Nanobody design review for pyocin activator protein PrtN

The nanobody covers a mostly helical surface of the pyocin activator protein PrtN from Rhodobacterales, where methionines and aromatic side chains lie among charged ones. Every structure and binding verdict here is a computed prediction, not a measurement.

Target sequence: MNTAIMMMAMYNAQAIIDSEKVAQDWFELSVGKFHEKIRAGQIKLPLVLIEEESQKCAKGIHLIDFADYIDARHAAEKELKLMGH

Starting nanobody, 124 residues: EVQLVESGGGVVQPGRSLRLSCAASGFFISLFVMHWVRQAPGKGLEWIGNIDYSENTNYNPSLKSLVTISRDDSTNTLYLQMNSLRAEDTAIYYCARARLGSYSSPSLEDLFSWGKGTLVTVSS

Co-folded model of the target and the binder:
């Protein structure tokens, strides 16, 4: 099954997923810690702005970018196993 | 809404086989590394094994010849087949999913969604 299709089913076909929900559903991180890891390059996901009207900018992740991230993680873990890790 | 429900436990005679199931909802198990863990009475948690996105499995070396992990993506269900059961296999058996960033190293700290467990009692 295609990763993006599975994610559309999980997120009601939203094009941009709330970064807090991604942090909780996949990483068990607070949204602050999740953003910190993204800024540090530890999690290679582009963040986008959702709300521009408040003093706090809500952040999101494009569903397609997250699907690509998951596929890249799966491929990297498979490669580590082939090397005997 | 994430839920993991183990089933298939019960009383079984030594030397027999048993298959446990873990039904998942709220996520697709094919997108996570899934684990089986057990806890015998009065003991700590013991990692049994895992299954990755490509259905590759890793097992606790002490249990490798006795267990098999598989999954059915169409029913979103994880399985643990146990053979040649012994009294020391008496335990509560849990399935769990690992957070992203967990590699092949079996660390219980990387498991963030757990089921409530199913009891297996091996008794003559």
């Amino acid at each position: 099954m295609n990763t993006a299709i599975m994610m559309m089913a999980m997120y009601n076909a939203q094009a941009i997923i709330d970064s807090e929900k991604v942090a909780q559903d996949w990483f068990e991180l607070s949204v602050g810690k999740f953003h910190e890891k993204i800024r540090a390059g530890q999690i290679k996901l582009p963040l986008v702005l959702i709300e521009e009207e408040s003093q706090k900018c809500a952040k999101g992740i494009h569903l397609i970018d997250f699907a690509d991230y998951i596929d890249a993680r799966h491929a990297a873990e498979k490669e580590l196993k082939l090397m005997g890790h | 809404e994430v839920q993991l429900v183990e089933s298939g436990g019960g009383v079984v005679q030594p030397g027999r086989s048993l298959r446990l199931s873990c039904a998942a909802s709220g996520f697709f198990i094919s997108l996570f590394v899934m684990h089986w863990v057990r806890q015998a009475p009065g003991k700590g948690l013991e990692w049994i094994g895992n299954i990755d996105y490509s259905e590759n499995t890793n097992y606790n070396p002490s249990l490798k010849s006795l267990v098999t992990i598989s999954r059915d993506d169409s029913t979103n269900t994880l399985y643990l087949q146990m053979n040649s059961l012994r009294a020391e296999d008496t335990a509560i058996y849990y399935c769990a999913r690992a957070r992203l960033g967990s590699y092949s190293s079996p660390s219980l700290e990387d498991l963030f969604s757990w089921g409530k467990g199913t009891l297996v009692t091996v008794s003559s």

Numbering runs sequentially along each chain and follows no antibody scheme. Each trial mutates the best design so far, called the reference, and is judged against it.

Trial 1 makes L31Y/S54D/L100F, one mutation in each of the binding loops CDR1, CDR2 and CDR3. The starting design cannot be placed reliably on the target, so the old residues have no contacts to report. The modeled interface is likely better than the reference's, and all three mutations carry forward. Tyr31 now hydrogen-bonds to target Thr3, makes a backbone hydrogen bond to His74, and lies against both, along with Met6, Trp26 and Ile70. Phe100 settles among target Trp26, Phe27, Tyr69, Ile70, Arg73 and His74, its backbone bonded to that of Trp26. Asp54 only grazes target Lys78. The two rings plausibly fill space that leucines could not, though this trial cannot divide the credit.

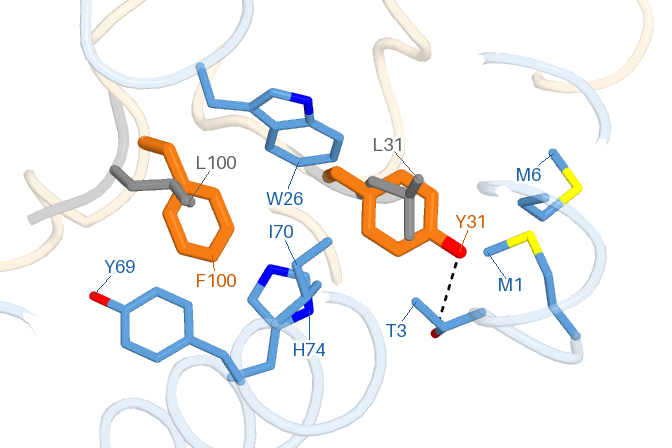
L31Y and L100F, with old side chains gray, new ones orange, and target residues including Thr3, Trp26 and His74 blue. Dashes in these pictures mark polar contacts in a single prediction; the text counts only contacts that most of the models share.

Trial 2 makes F100P, replacing the ring that sits between the target's Trp26 region and the helix carrying Tyr69 and His74. Predicted affinity declines steeply from the reference. No reliable binding arrangement emerges. Proline lacks both the aromatic surface and a backbone NH, so it probably gives up packing and may also disturb the backbone bond to target Trp26.

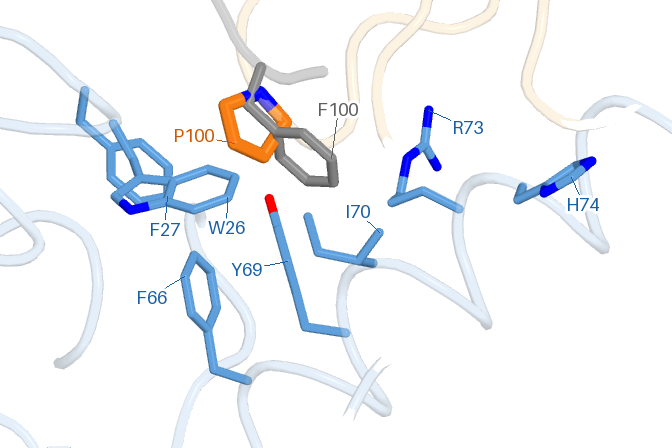
F100P beside target Trp26, Phe27, Tyr69 and His74.

Trial 3 makes F28M/Y31L/Y53I. In the reference, Phe28 rests on target Met6 and Met10, Tyr31 bridges target Thr3 and His74, and Tyr53 leans on target His74 and Glu77. As I read the prediction, this is a large loss for binding. The variant cannot be placed with confidence. Removing three rings at once may strip too much packing, but no single mutation can be blamed.

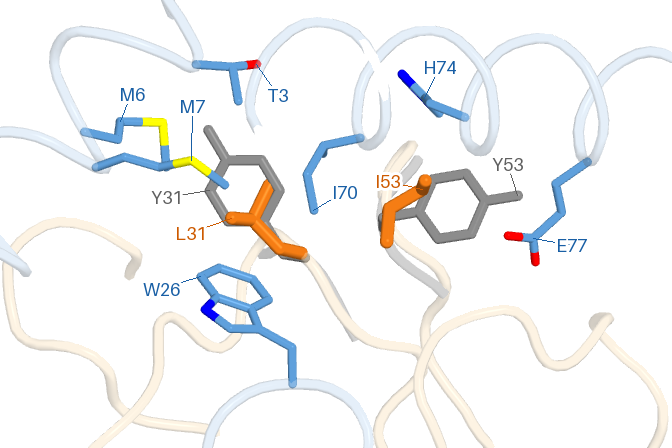
Y31L and Y53I near target Thr3, Trp26, His74 and Glu77.

Trial 4 makes F100L/Y103S/S107D, all in CDR3. Phe100 occupies the site by target Trp26, Tyr103 lies along target Arg73, His74 and Glu77 with a hydrogen bond to His74, and Ser107 has no lasting contact. This variant is expected to bind the target far worse. Its position is too uncertain to assign contacts. Losing two contacting rings is a likely cause, though the added charge could also matter.

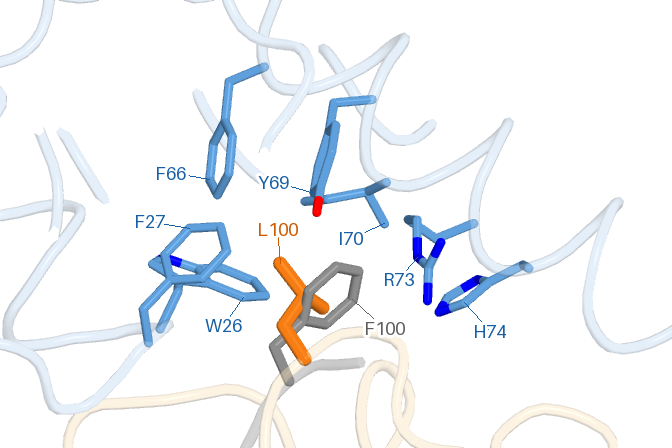
F100L among target Trp26, Phe27, Phe66 and Tyr69.

Trial 5 makes F100L alone, returning the ring beside target Trp26 and Phe27 to the starting leucine. The modeled interface is likely far worse than the reference's. The binder again has no dependable placement, this time from one mutation. Hydrophobic character alone seems insufficient here, perhaps because branched leucine cannot cover what a broad, flat ring does.

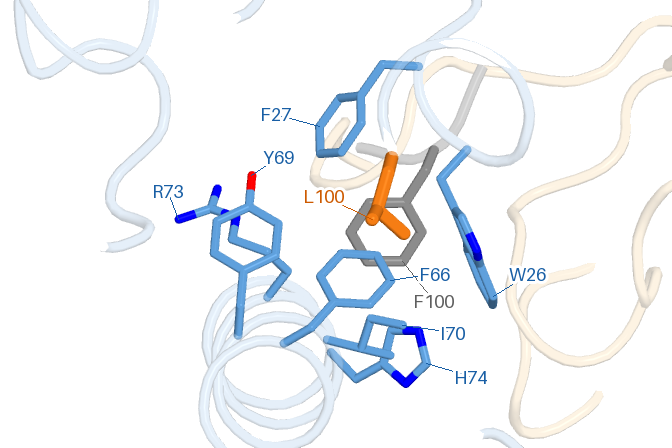
F100L with target Trp26, Phe27, Ile70 and Arg73.

Trial 6 makes R99L in CDR3, where Arg99 lies against target Phe27 and Glu28. Predicted affinity drops sharply from the reference, and no trustworthy complex results. Arg99 has no modeled salt bridge, so its contacts explain this only partly. Its long chain and positive tip may suit a spot that is both aromatic and acidic.

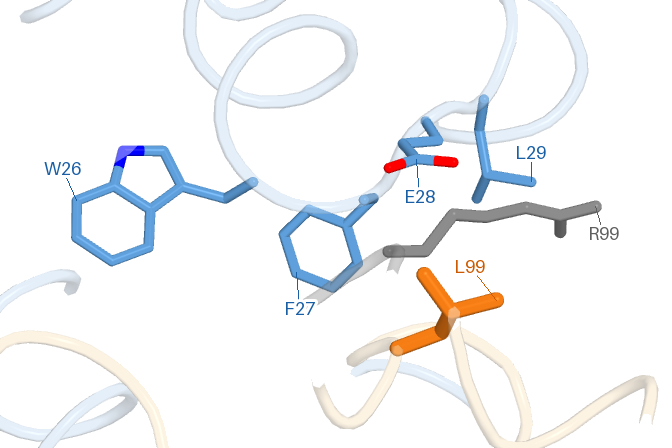
R99L beside target Trp26, Phe27, Glu28 and Leu29.

Trial 7 makes R97N. Arg97, in CDR3, forms a salt bridge with target Glu28 and a hydrogen bond to the backbone of target Asp25. I take this as a large predicted loss for binding. The model finds no convincing fit. Asparagine is neutral and much shorter, so it cannot keep the salt bridge and probably cannot span the two partners.

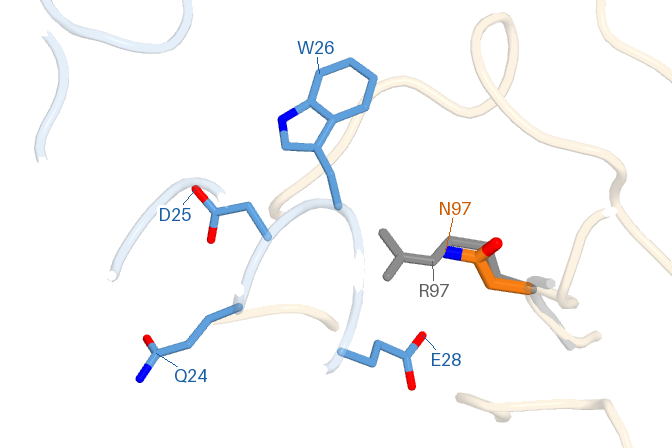
R97N laid onto the earlier design's pose, near target Asp25, Trp26 and Glu28.

Trial 8 makes F28I/F32Y/D54Q. Phe28 covers target Met6 and Met10, Phe32 meets target Trp26, and Asp54 brushes target Lys78. The variant is predicted to bind much more weakly, and its contacts cannot be read reliably. A branched residue may fit the methionines poorly, or a new hydroxyl may be unwelcome beside the tryptophan, but the effects are not separable.

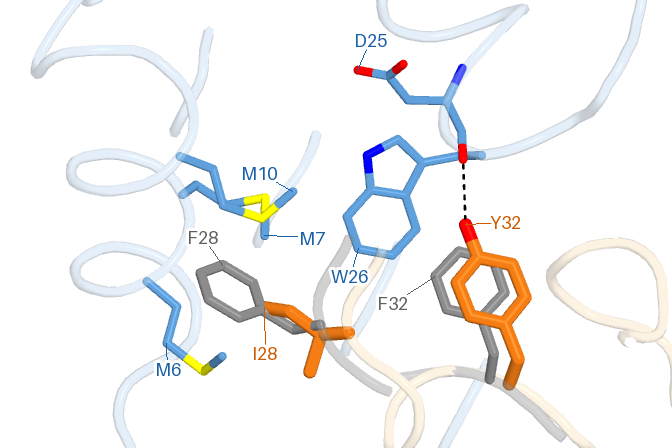
F28I and F32Y near target Met6, Met10, Asp25 and Trp26.

Trial 9 makes Y53F/F100P/Y103S. All three old rings touch target His74, and both tyrosines also reach Glu77. The computed interface is likely much poorer than the reference's, with no settled binding geometry. F100P was similarly damaging alone and could account for this, so little can be inferred about the other two.

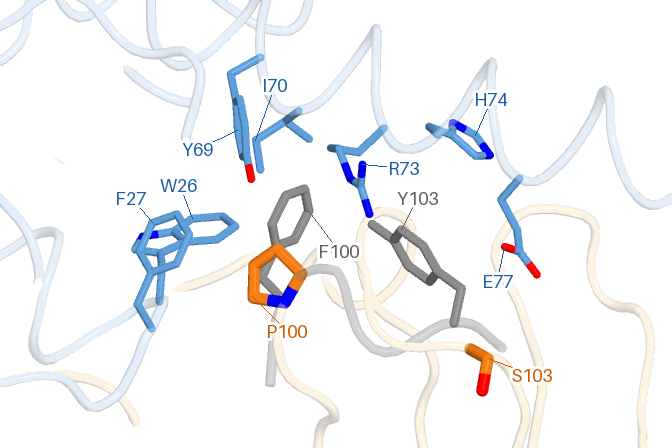
F100P and Y103S with target Trp26, Arg73, His74 and Glu77.

Trial 10 makes Y31L/D54Y/P106D. Tyr31 bonds to target Thr3 and nestles against Met6, Trp26, Ile70 and His74, Asp54 skims target Lys78, and Pro106 in CDR3 has no consistent contact. Predicted affinity declines from the reference. Leu31 keeps target Met6, Trp26 and His74 but loses Thr3 and Ile70. Tyr54 touches target His74 and Lys78 and bonds to the backbone of His74 and Ala75, while Asp106 stays unengaged. Elsewhere, Tyr53 gains a hydrogen bond to target Glu77, and Tyr103 loses its packing against target His74. The losses, plausibly those at binder position 31, appear to outweigh the new bonds.

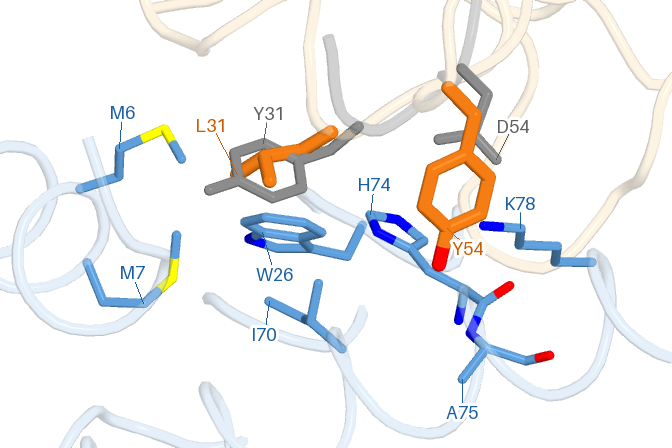
Y31L and D54Y near target Met6, Trp26, His74 and Lys78.

Trial 11 makes Y53F alone, removing the hydroxyl from the CDR2 ring that rests on target His74 and Glu77. The way I see it, this is a predicted gain for binding, and it joins the trial 1 mutations in the reference. Phe53 keeps both contacts and adds target Lys78. The hydroxyl made no bond to the target in the previous reference, and a less polar ring may sit more easily against the carbon chains of glutamate and lysine.

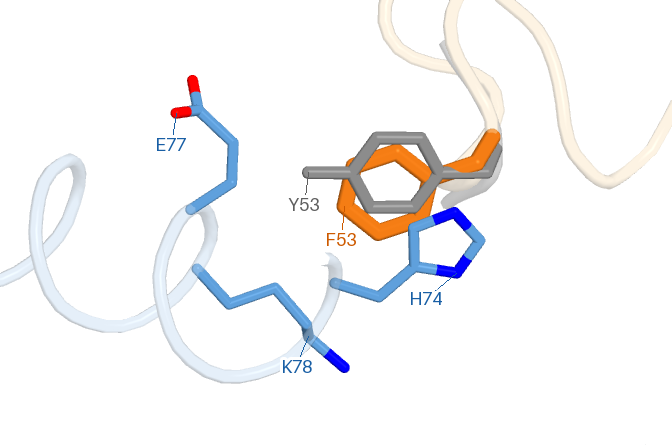
Y53F against target His74, Glu77 and Lys78.

Trial 12 makes F100L with Phe53 now present. Phe100 still spans the site from target Trp26 to His74. The variant is expected to bind far worse, and it has no well-defined position on the target. The CDR2 improvement apparently cannot compensate for losing this CDR3 ring.

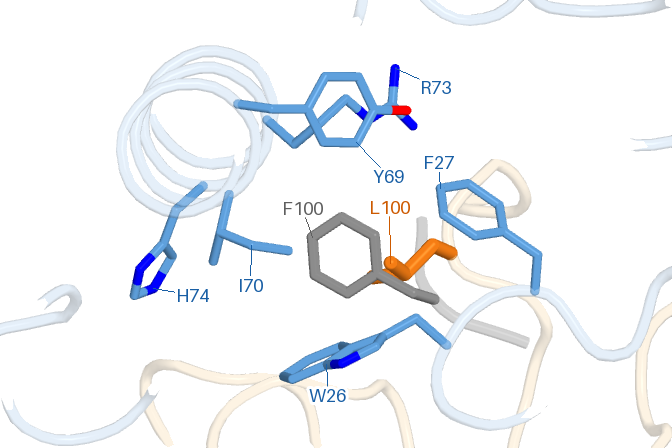
F100L beside target Trp26, Tyr69, Ile70 and His74.

Trial 13 makes F112G, removing a CDR3 side chain that presses against target Glu28. The modeled interface is likely better than the reference's, and the mutation carries forward. Gly112 hardly meets Glu28, but neighboring binder Ser113 gains a backbone hydrogen bond to it. Removing a bulky nonpolar ring, or adding glycine's flexibility, may let the backbone approach this acidic residue.

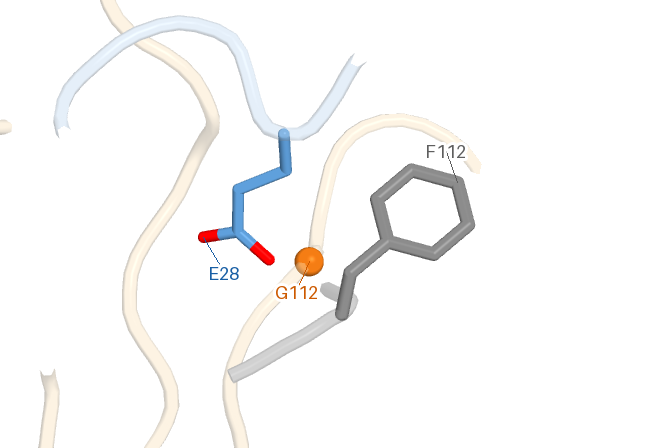
F112G next to target Glu28.

Trial 14 makes G101N in CDR3, where Gly101 forms a backbone hydrogen bond to target Arg73. Predicted affinity falls far below that of the reference. Asn101 touches target Phe27 and hydrogen-bonds to Tyr69, but the Arg73 bond is gone. A side chain here probably crowds the site or reshapes the loop beside binder Phe100, costing more than the new contacts return.

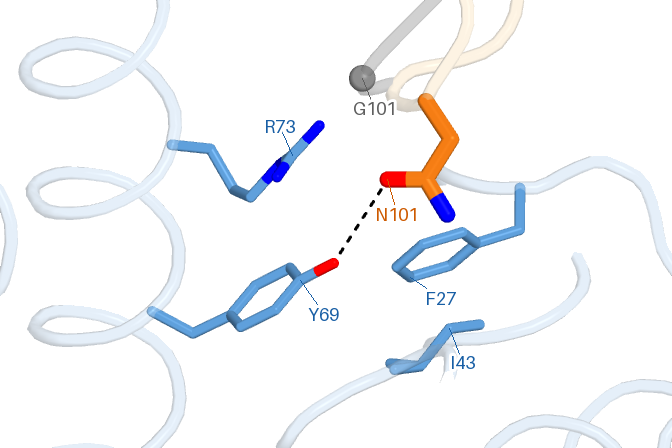
G101N among target Phe27, Ile43, Tyr69 and Arg73.

Trial 15 makes V33S/F100L/E109D. Val33 in CDR1 and Glu109 in CDR3 have no persistent target contacts, while Phe100 holds its place between target Trp26 and His74. I read the result as a large predicted loss for binding. Leu100 keeps the backbone bond to target Trp26 and touches Trp26, Phe27, Phe66 and Tyr69, but no longer reaches Ile70, Arg73 or His74. Ser33 and Asp109 remain unengaged, and binder Asp54 trades contact with target Lys78 for a salt bridge to Lys81. Although the other mutations may contribute, this reduced coverage of the helix suggests why leucine repeatedly fares poorly.

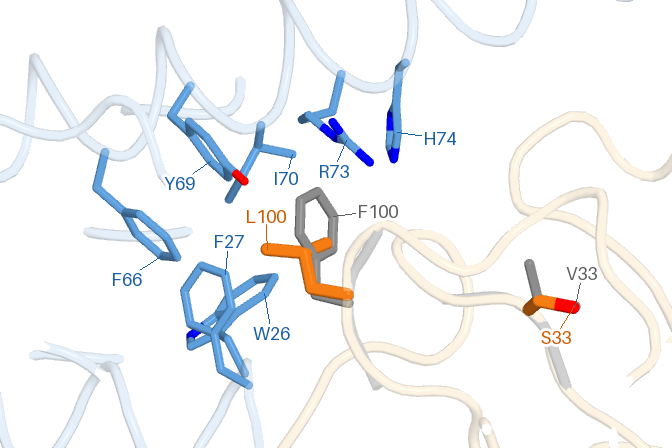
F100L and V33S, with target Trp26, Phe27, Phe66 and Tyr69.

Trial 16 makes S113T in CDR3, where Ser113 hydrogen-bonds to target Glu28 through both backbone and side chain. The variant is predicted to bind about the same, so the reference keeps serine. Thr113 makes both bonds, which suggests that its hydroxyl does the same job and its extra methyl is tolerated.

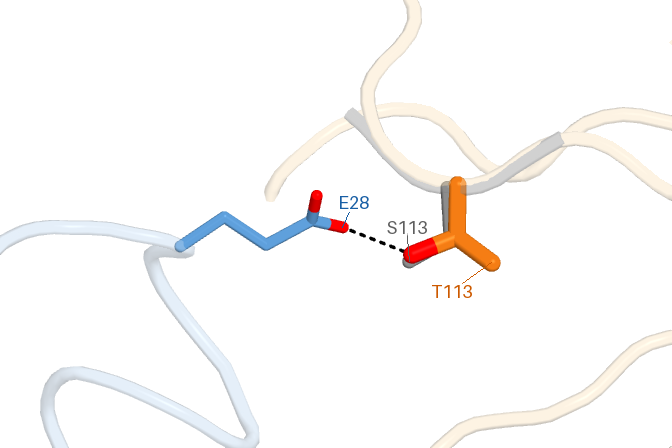
S113T next to target Glu28.

Trial 17 makes R97V, replacing the arginine that links target Glu28 and the Asp25 backbone. The modeled interface is likely far worse than the reference's, and the binder cannot be positioned reliably. Valine's side chain can make neither interaction. With polar asparagine also faring badly, arginine's reach and charge seem to be what count.

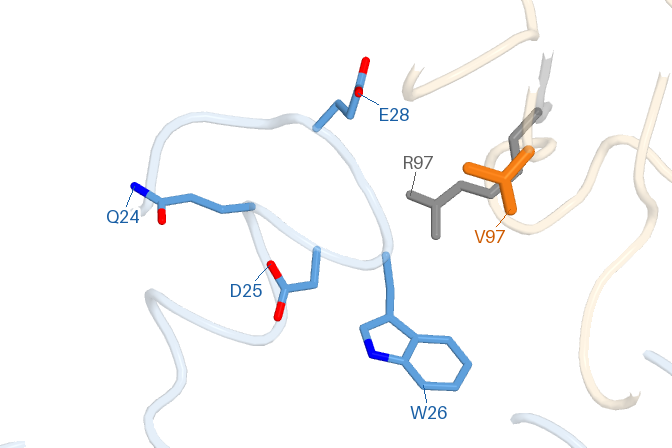
R97V near target Gln24, Asp25, Trp26 and Glu28.

The best design overall comes from trial 13 and carries L31Y/Y53F/S54D/L100F/F112G. It is predicted to bind far better than the start, with moderate confidence in the modeled interface.

Final sequence: EVQLVESGGGVVQPGRSLRLSCAASGFFISYFVMHWVRQAPGKGLEWIGNIDFDENTNYNPSLKSLVTISRDDSTNTLYLQMNSLRAEDTAIYYCARARFGSYSSPSLEDLGSWGKGTLVTVSS

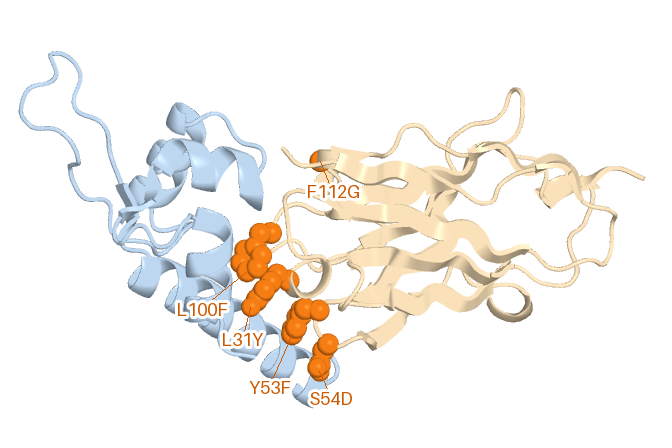
The final complex, with the target pale blue, the binder pale orange, and side chains that differ from the start as orange spheres.

The predictions favor an aromatic core over target Trp26, Ile70 and His74, supplied by binder Phe100 and Tyr31. The case for Phe100 is strongest, since leucine and proline each cause large losses alone. Tyr31 adds a hydrogen bond to target Thr3 but, like the supporting rings Phe28, Phe32 and Tyr103, is only tested in combinations. At binder position 53, phenylalanine is preferred to tyrosine, and the flanking Asp52 and Asp54 form modeled salt bridges with target Lys81 and Lys78, respectively.

Around target Glu28, the predictions favor arginines at binder positions 97 and 99, glycine over phenylalanine at 112, and serine or threonine at 113. They argue against giving up the ring at 100, replacing either arginine with a shorter neutral residue, or adding bulk at Gly101, even when the replacement offers a new hydrogen bond.